A helical minibinder against holo-[acyl-carrier-protein] synthase

The surface that the binder covered on bacterial holo-[acyl-carrier-protein] synthase was formed by several helices and a glycine-rich loop, with aromatic and aliphatic side chains lying among arginines. The structures and outcomes described here were all computed, and none was measured.

Target sequence: MVGVDLVEVGRIRDVASRFGDRFLKRVFTRRELEYCTGRRDPYPHLAARWAAKEAFVKALGAGFGRGIKWKDVELLPGGDRPYLVLSGRASELLGEGRAEVSISHTDSYAVAVVVIFPR

Starting binder, 70 residues: SEEEEIREVMDQIYDSIEDEGDKEELLEAYEEAVENGRLEMLPILAIVFNEDDENVMGERYEELKNIVEN

The binder's third helix lay against the target's Val15, Phe19 and Phe23, its fourth met the target's Trp70 and neighboring loop, and its second offered glutamates to target arginines. Each design was made from, and compared with, the best so far, called the working design. Replaced residues below belong to the binder, and the partners they touched belong to the target.

Leu45 to Ala with Phe49 to Trp scored far below the starting binder. Both original residues had rested on Phe19. The tryptophan kept that contact and reached Arg22, but the alanine made no lasting contact, and the binder's Ile44 also left Phe19. Thinner cover of that ring may have been the cost.

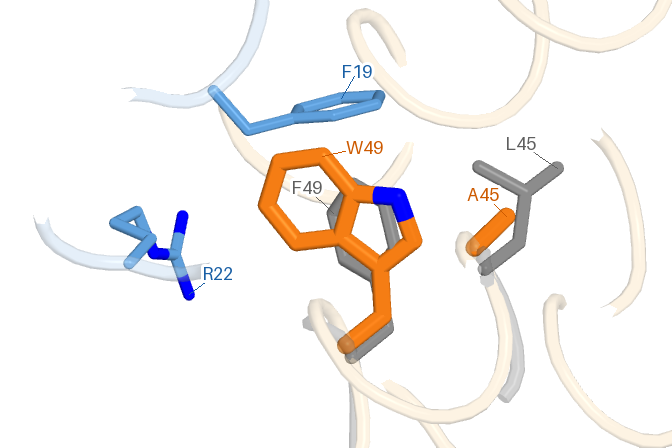
Phe49 to Trp and Leu45 to Ala beside Phe19 and Arg22, with old side chains gray, new ones orange and target residues blue. In every panel, a dashed line is a polar contact in that particular model; a bond that most other predictions lack is treated as absent in the text.

With Ile44 to Ser and Tyr61 to Asp, the design ranked lower. Isoleucine had touched Val15, Phe19, Phe23 and Trp50, whereas serine kept only Val15. Tyrosine had lain against Trp50, Phe64 and Trp70 while hydrogen bonding to the target's Glu54, and aspartate merely grazed Trp70. Small polar groups probably suited these nonpolar surroundings poorly.

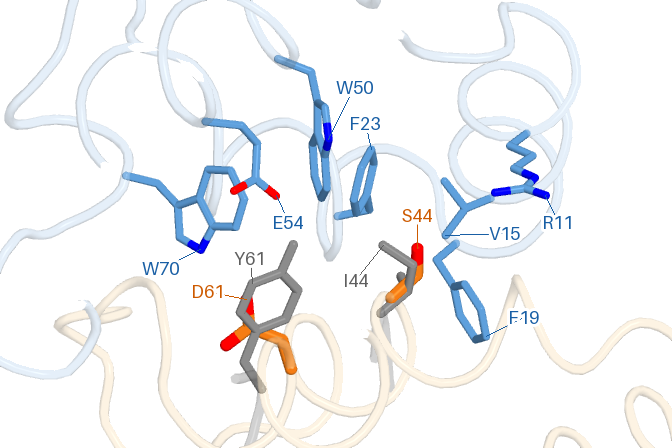
Ile44 to Ser and Tyr61 to Asp, with the target's Val15, Phe23, Trp50 and Trp70.

Ile44 to Val and Met57 to Phe left the ranking about level. Valine retained only Val15 and Phe23. Phenylalanine gave up Phe64, kept Trp70 and added contact with the target's Lys53 and Val57. Gains and losses may have offset each other, and the starting binder remained the working design.

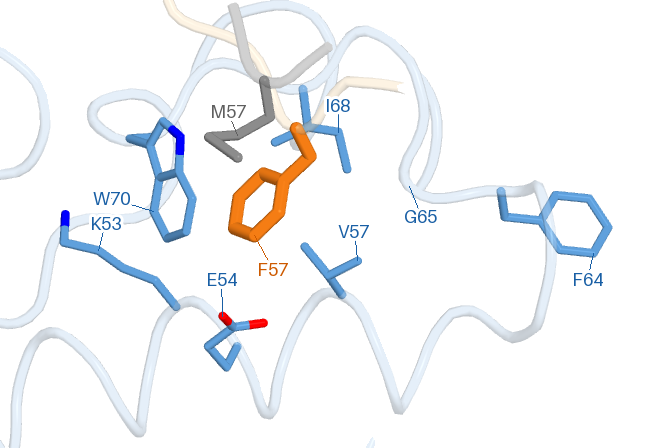
Met57 to Phe among the target's Lys53, Val57, Phe64, Ile68 and Trp70.

The pairing of Leu45 to Asn with Asn55 to Val ranked far lower. The originals had touched Phe19 and Arg26, respectively, and Asn55 had shared a backbone hydrogen bond with Trp70. The variant could not be placed reliably on the target, so its contacts offered no explanation.

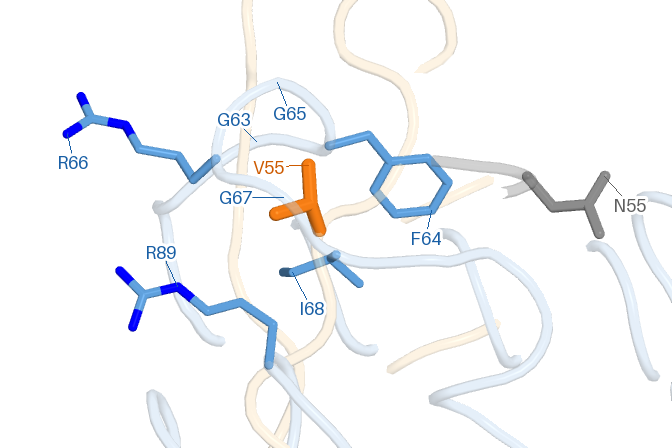
Asn55 to Val, laid onto the earlier pose, beside the target's Gly63 to Ile68.

Met41 to Phe, Ile44 to Ala and Val48 to Glu together scored below the working design. Phenylalanine spread beyond Val15 to Asp14, Arg18 and Phe19, but alanine lost Phe19 and Trp50. Glutamate left Phe23 and formed a salt bridge with Arg22, while the binder's Glu25 lost its own to that arginine. The new charge seemed only to displace an existing pairing.

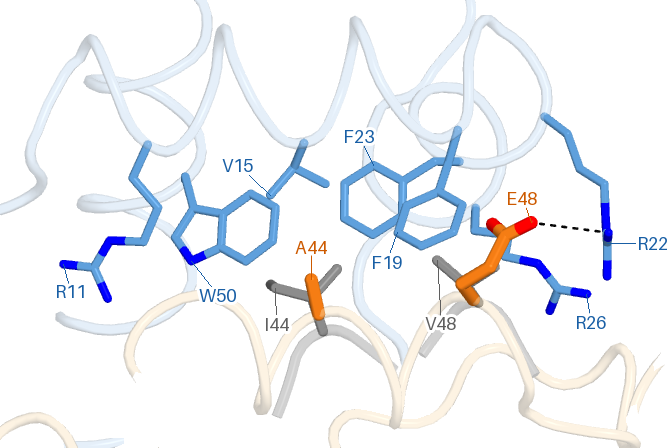
Val48 to Glu and Ile44 to Ala, with the target's Phe19, Arg22, Phe23 and Trp50.

Glu54 to Val with Asn55 to Asp scored above the starting binder and became the working design. Valine still touched Lys69, though without the salt bridge. Position 55 left Arg26 and Trp70 and hydrogen bonded to the backbone of Gly67. A carboxylate plausibly suited a loop bearing Arg66 and Lys69, although the replacements were not tested separately.

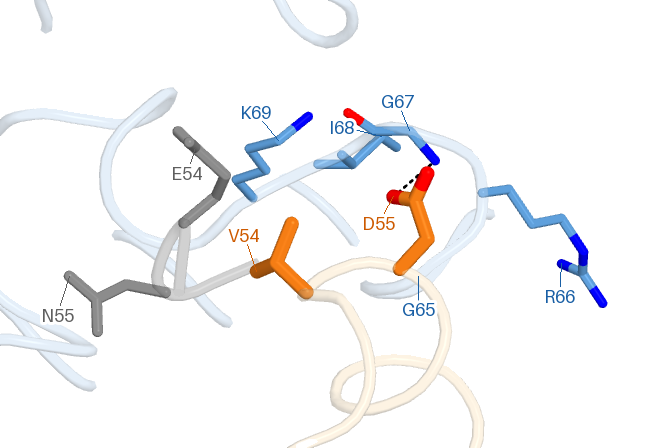
Asn55 to Asp and Glu54 to Val near the target's Gly67 and Lys69, with the old binder laid onto the new pose.

A design carrying Ile44 to Asp, Val48 to Glu and Glu59 to Thr ranked far lower. The new acids formed salt bridges with Arg11 and Arg22, but Asp44 lost Trp50, Thr59 lost Gly65, and the binder's Glu25 again parted from Arg22. Charges set against Val15, Phe19 and Phe23 probably shed water at a cost that the salt bridges did not repay.

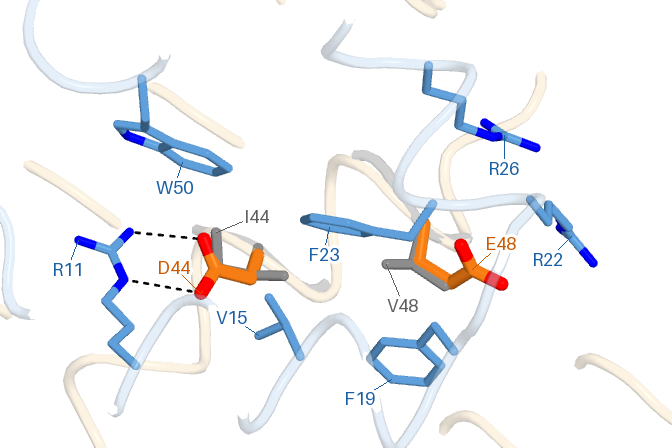
Val48 to Glu and Ile44 to Asp, with the target's Arg11, Phe19, Arg22 and Phe23.

Ile47 to Thr and Asn50 to Arg put the design far below the working one. Both positions kept their backbone hydrogen bonds to Arg26, but threonine lost the isoleucine's contacts with Phe23, Val27 and Trp50. The smaller, polar side chain apparently underfilled this hydrophobic site, and the arginine gained no partner.

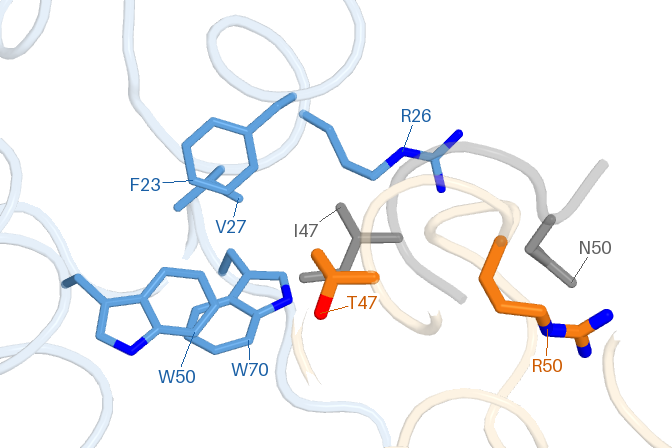
Ile47 to Thr and Asn50 to Arg, with the target's Phe23, Arg26, Val27 and Trp50.

Glu40 to Gly, joined by Val54 to Glu, ranked higher and was carried forward. Glycine lost a backbone hydrogen bond to Arg11, and the restored glutamate touched Lys69 as valine had. These contacts did not explain the gain. In this new working design, the binder's Asp55 also lay against Arg66 and formed a salt bridge with Lys69.

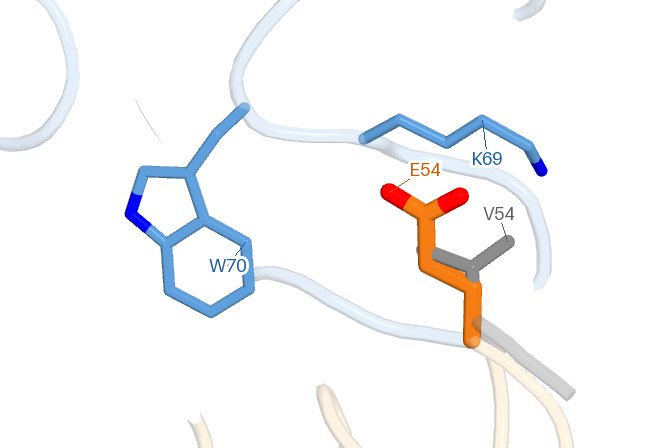
Val54 to Glu beside the target's Lys69 and Trp70.

Glu54 to Gln, Asp55 to Ser and Glu62 to Gln scored far below it. Gln54 only brushed Lys69, and serine touched Gly67 without the aspartate's hydrogen bond or salt bridge. Gln62 lost contact with Gly63 and a hydrogen bond to the Phe64 backbone. Neutralizing these acids probably loosened the predicted hold on the basic loop.

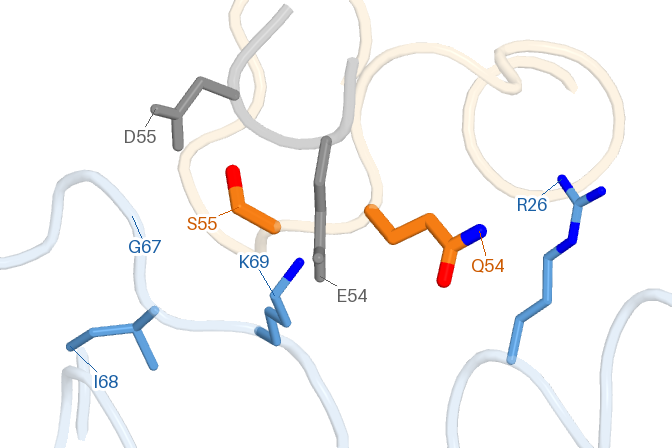
Asp55 to Ser and Glu54 to Gln near the target's Gly67 and Lys69, with the old binder laid onto the new pose.

The design with Asn50 to Leu and Glu62 to Lys ranked lower. Leucine lost the backbone hydrogen bond to Arg26, although the binder's Glu51 took one up. Lysine removed a close approach of like charges with the target's Glu54, but it also abandoned Gly63 and Phe64, which may have mattered more.

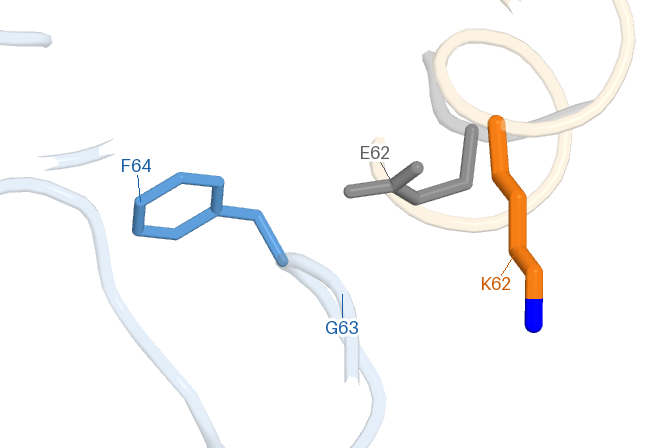
Glu62 to Lys beside the target's Gly63 and Phe64.

Combining Phe49 to Leu with Asp55 to Ala gave a far lower ranking. Leucine still met Phe19, whereas alanine lost Arg66, Gly67 and Lys69 and only skimmed Gly65. A methyl group could supply neither charge nor hydrogen bonds, making this the more visible loss, though the missing aromatic ring may have contributed.

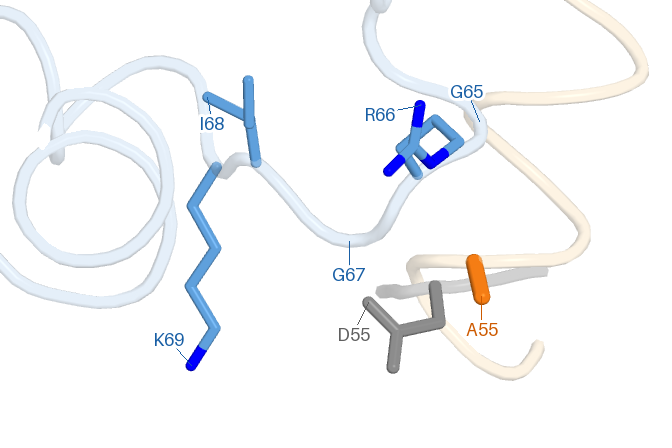
Asp55 to Ala beside the target's loop from Gly65 to Lys69.

Glu59 to Asp with Tyr61 to Pro scored far below the working design. Position 59 stayed at the fringe of the loop, but proline kept none of the tyrosine's contacts, and the binder shifted on the target. Proline lacks a backbone amide hydrogen, so it may also have disturbed the fourth helix.

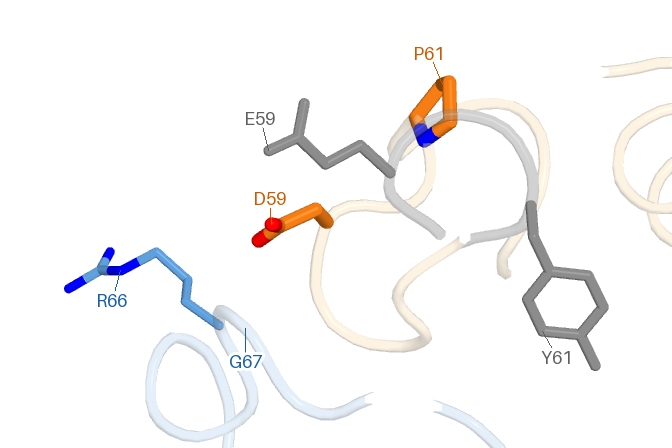
Tyr61 to Pro and Glu59 to Asp, with the target's Arg66 and Gly67 and the old binder laid onto the new pose.

When Ile44 to Val was paired with Asp55 to Gly, the design ranked lower. Valine exchanged Arg11 for Trp50. Glycine made a backbone hydrogen bond with Trp70 but surrendered the aspartate's loop contacts. Since valine had appeared earlier in a design that held level, the lost aspartate was the likelier cause.

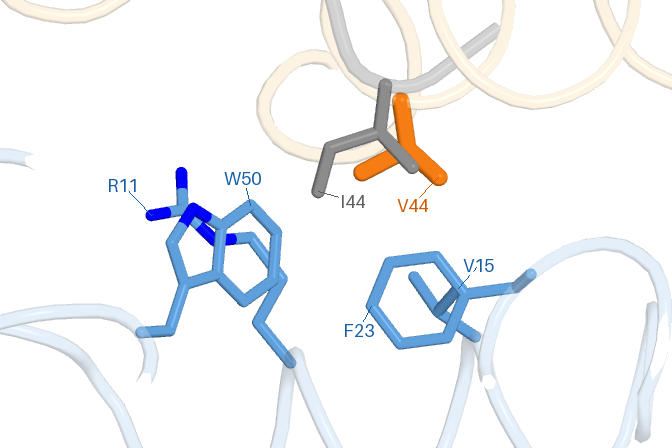
Ile44 to Val among the target's Arg11, Val15, Phe23 and Trp50.

Val48 to Ile and Phe49 to Tyr also scored below the working design. Isoleucine met Phe19, Arg22 and Phe23 just as valine had, and tyrosine stayed on Phe19. The unchanged partners left the decline unexplained.

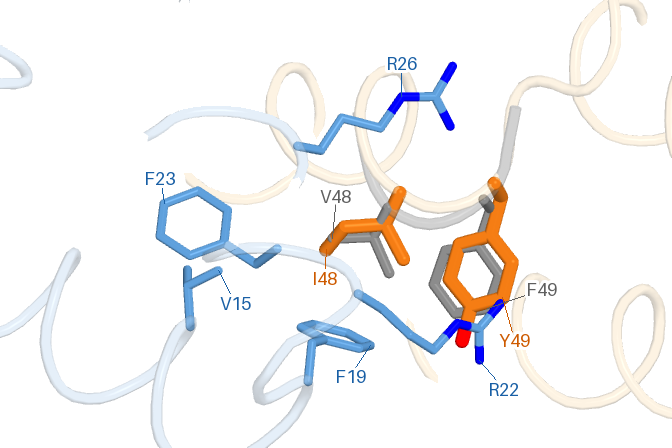
Val48 to Ile and Phe49 to Tyr, with the target's Phe19, Arg22 and Phe23.

Ala29 to Gly together with Tyr61 to Glu ranked far lower. Position 29 had only slight contact before and after, though glycine can weaken a helix. Glutamate scarcely reached Trp70 and lost Trp50, Phe64 and the hydrogen bond to the target's Glu54. An acid was presumably ill suited to aromatic rings beside another carboxylate.

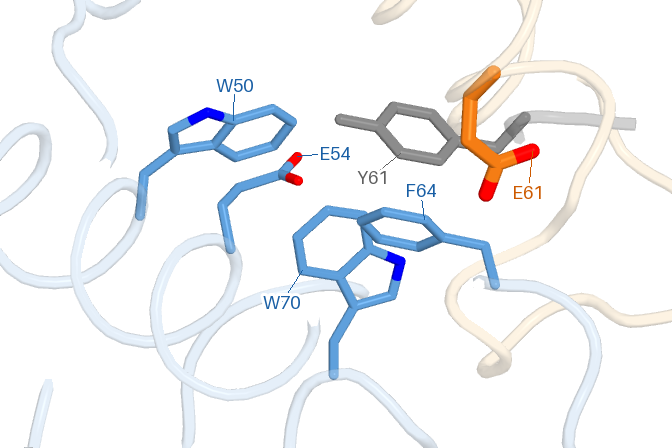
Tyr61 to Glu among the target's Trp50, Glu54, Phe64 and Trp70.

Arg38 to Ile, Ile47 to Val and Glu62 to Lys brought the design far below the working one. The salt bridge from position 38 to Asp14 vanished, and lysine traded Gly63 and Phe64 for a hydrogen bond to the Gly65 backbone. Valine lost Val27 and Trp50, as threonine had, suggesting that length mattered at position 47 even for a nonpolar side chain.

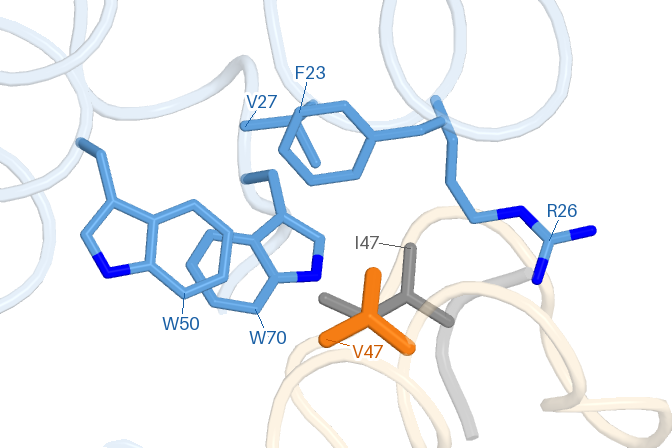
Ile47 to Val among the target's Phe23, Arg26, Val27, Trp50 and Trp70.

Ile13 to Val, Ile44 to Leu and Gly58 to Ala scored above the working design and took its place. Position 13 stayed clear of the target. Leucine kept Arg11 and Val15 and exchanged Phe23 for Trp50, while the binder's Ile47 picked up Phe23. Alanine settled against Phe64 and Trp70, which glycine had only skirted. Closer nonpolar fit and a steadier helix were plausible reasons, but no replacement could be credited alone.

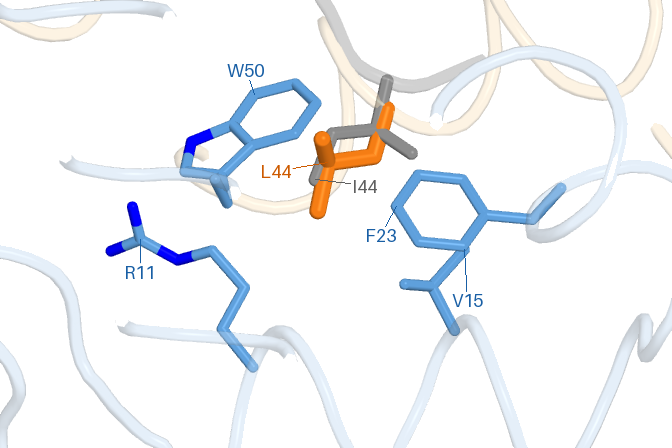
Ile44 to Leu among the target's Arg11, Val15, Phe23 and Trp50.

Ile47 to Ala, Phe49 to Met and Lys65 to Arg ranked far lower. Methionine preserved contact with Phe19, and arginine kept the salt bridge to the target's Glu54. Alanine retained the backbone hydrogen bond to Arg26 but withdrew from Phe23, Val27, Trp50 and Trp70, and that vacancy was the likeliest cause.

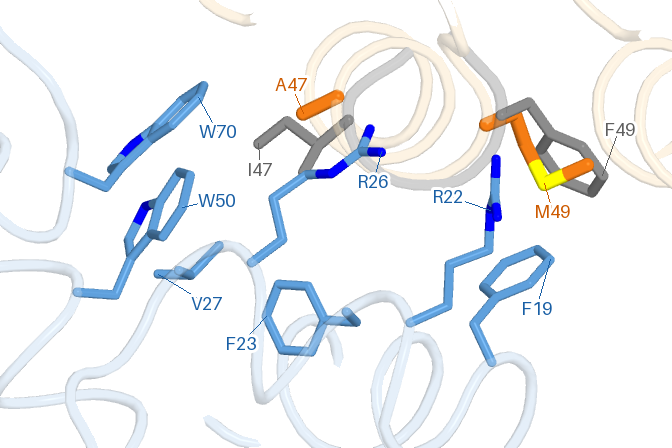
Ile47 to Ala and Phe49 to Met, with the target's Phe19, Phe23, Val27, Trp50 and Trp70.

The best design overall carried Ile13 to Val, Glu40 to Gly, Ile44 to Leu, Asn55 to Asp and Gly58 to Ala. It ranked far higher than the start, and its interface was predicted with confidence.

Final binder: SEEEEIREVMDQVYDSIEDEGDKEELLEAYEEAVENGRLGMLPLLAIVFNEDDEDVMAERYEELKNIVEN

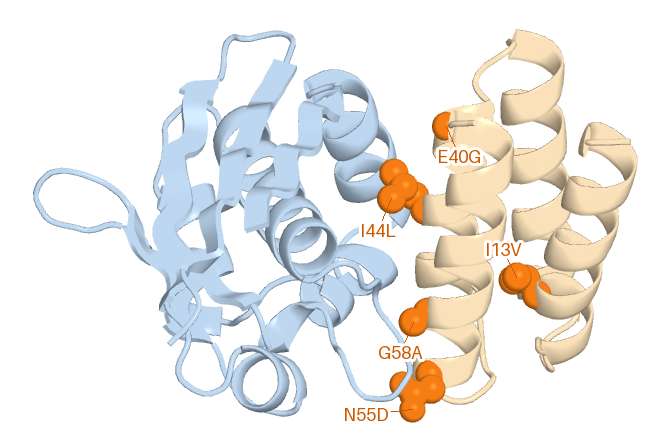
The final complex, with the target pale blue, the binder pale orange and side chains differing from the start as orange spheres.

On this target the predictions favored a hydrophobic center with charges at its rim, though every inference came from combined replacements. The binder's third helix did best with Ile47 reaching the target's Phe23, Val27, Trp50 and Trp70, a sizable aliphatic residue such as leucine at position 44, and Leu45, Val48 and Phe49 around the target's Phe19. Its fourth helix did best with Tyr61 against the target's tryptophans and Glu54, and a small nonpolar Ala58 against the target's Phe64 and Trp70.

At the rim, the predictions favored the binder's Asp55 and Glu62 hydrogen bonding to the backbone of the target's loop. The best design also retained salt bridges from its Glu25, Glu32, Arg38 and Lys65 to the target's Arg22, Arg18, Asp14 and Glu54, respectively. The changes to avoid, by these predictions, were shortening Ile47, removing the ring of Tyr61, stripping the acids that faced the loop, and putting polar or charged groups at positions 44 and 48, even where they gained a salt bridge.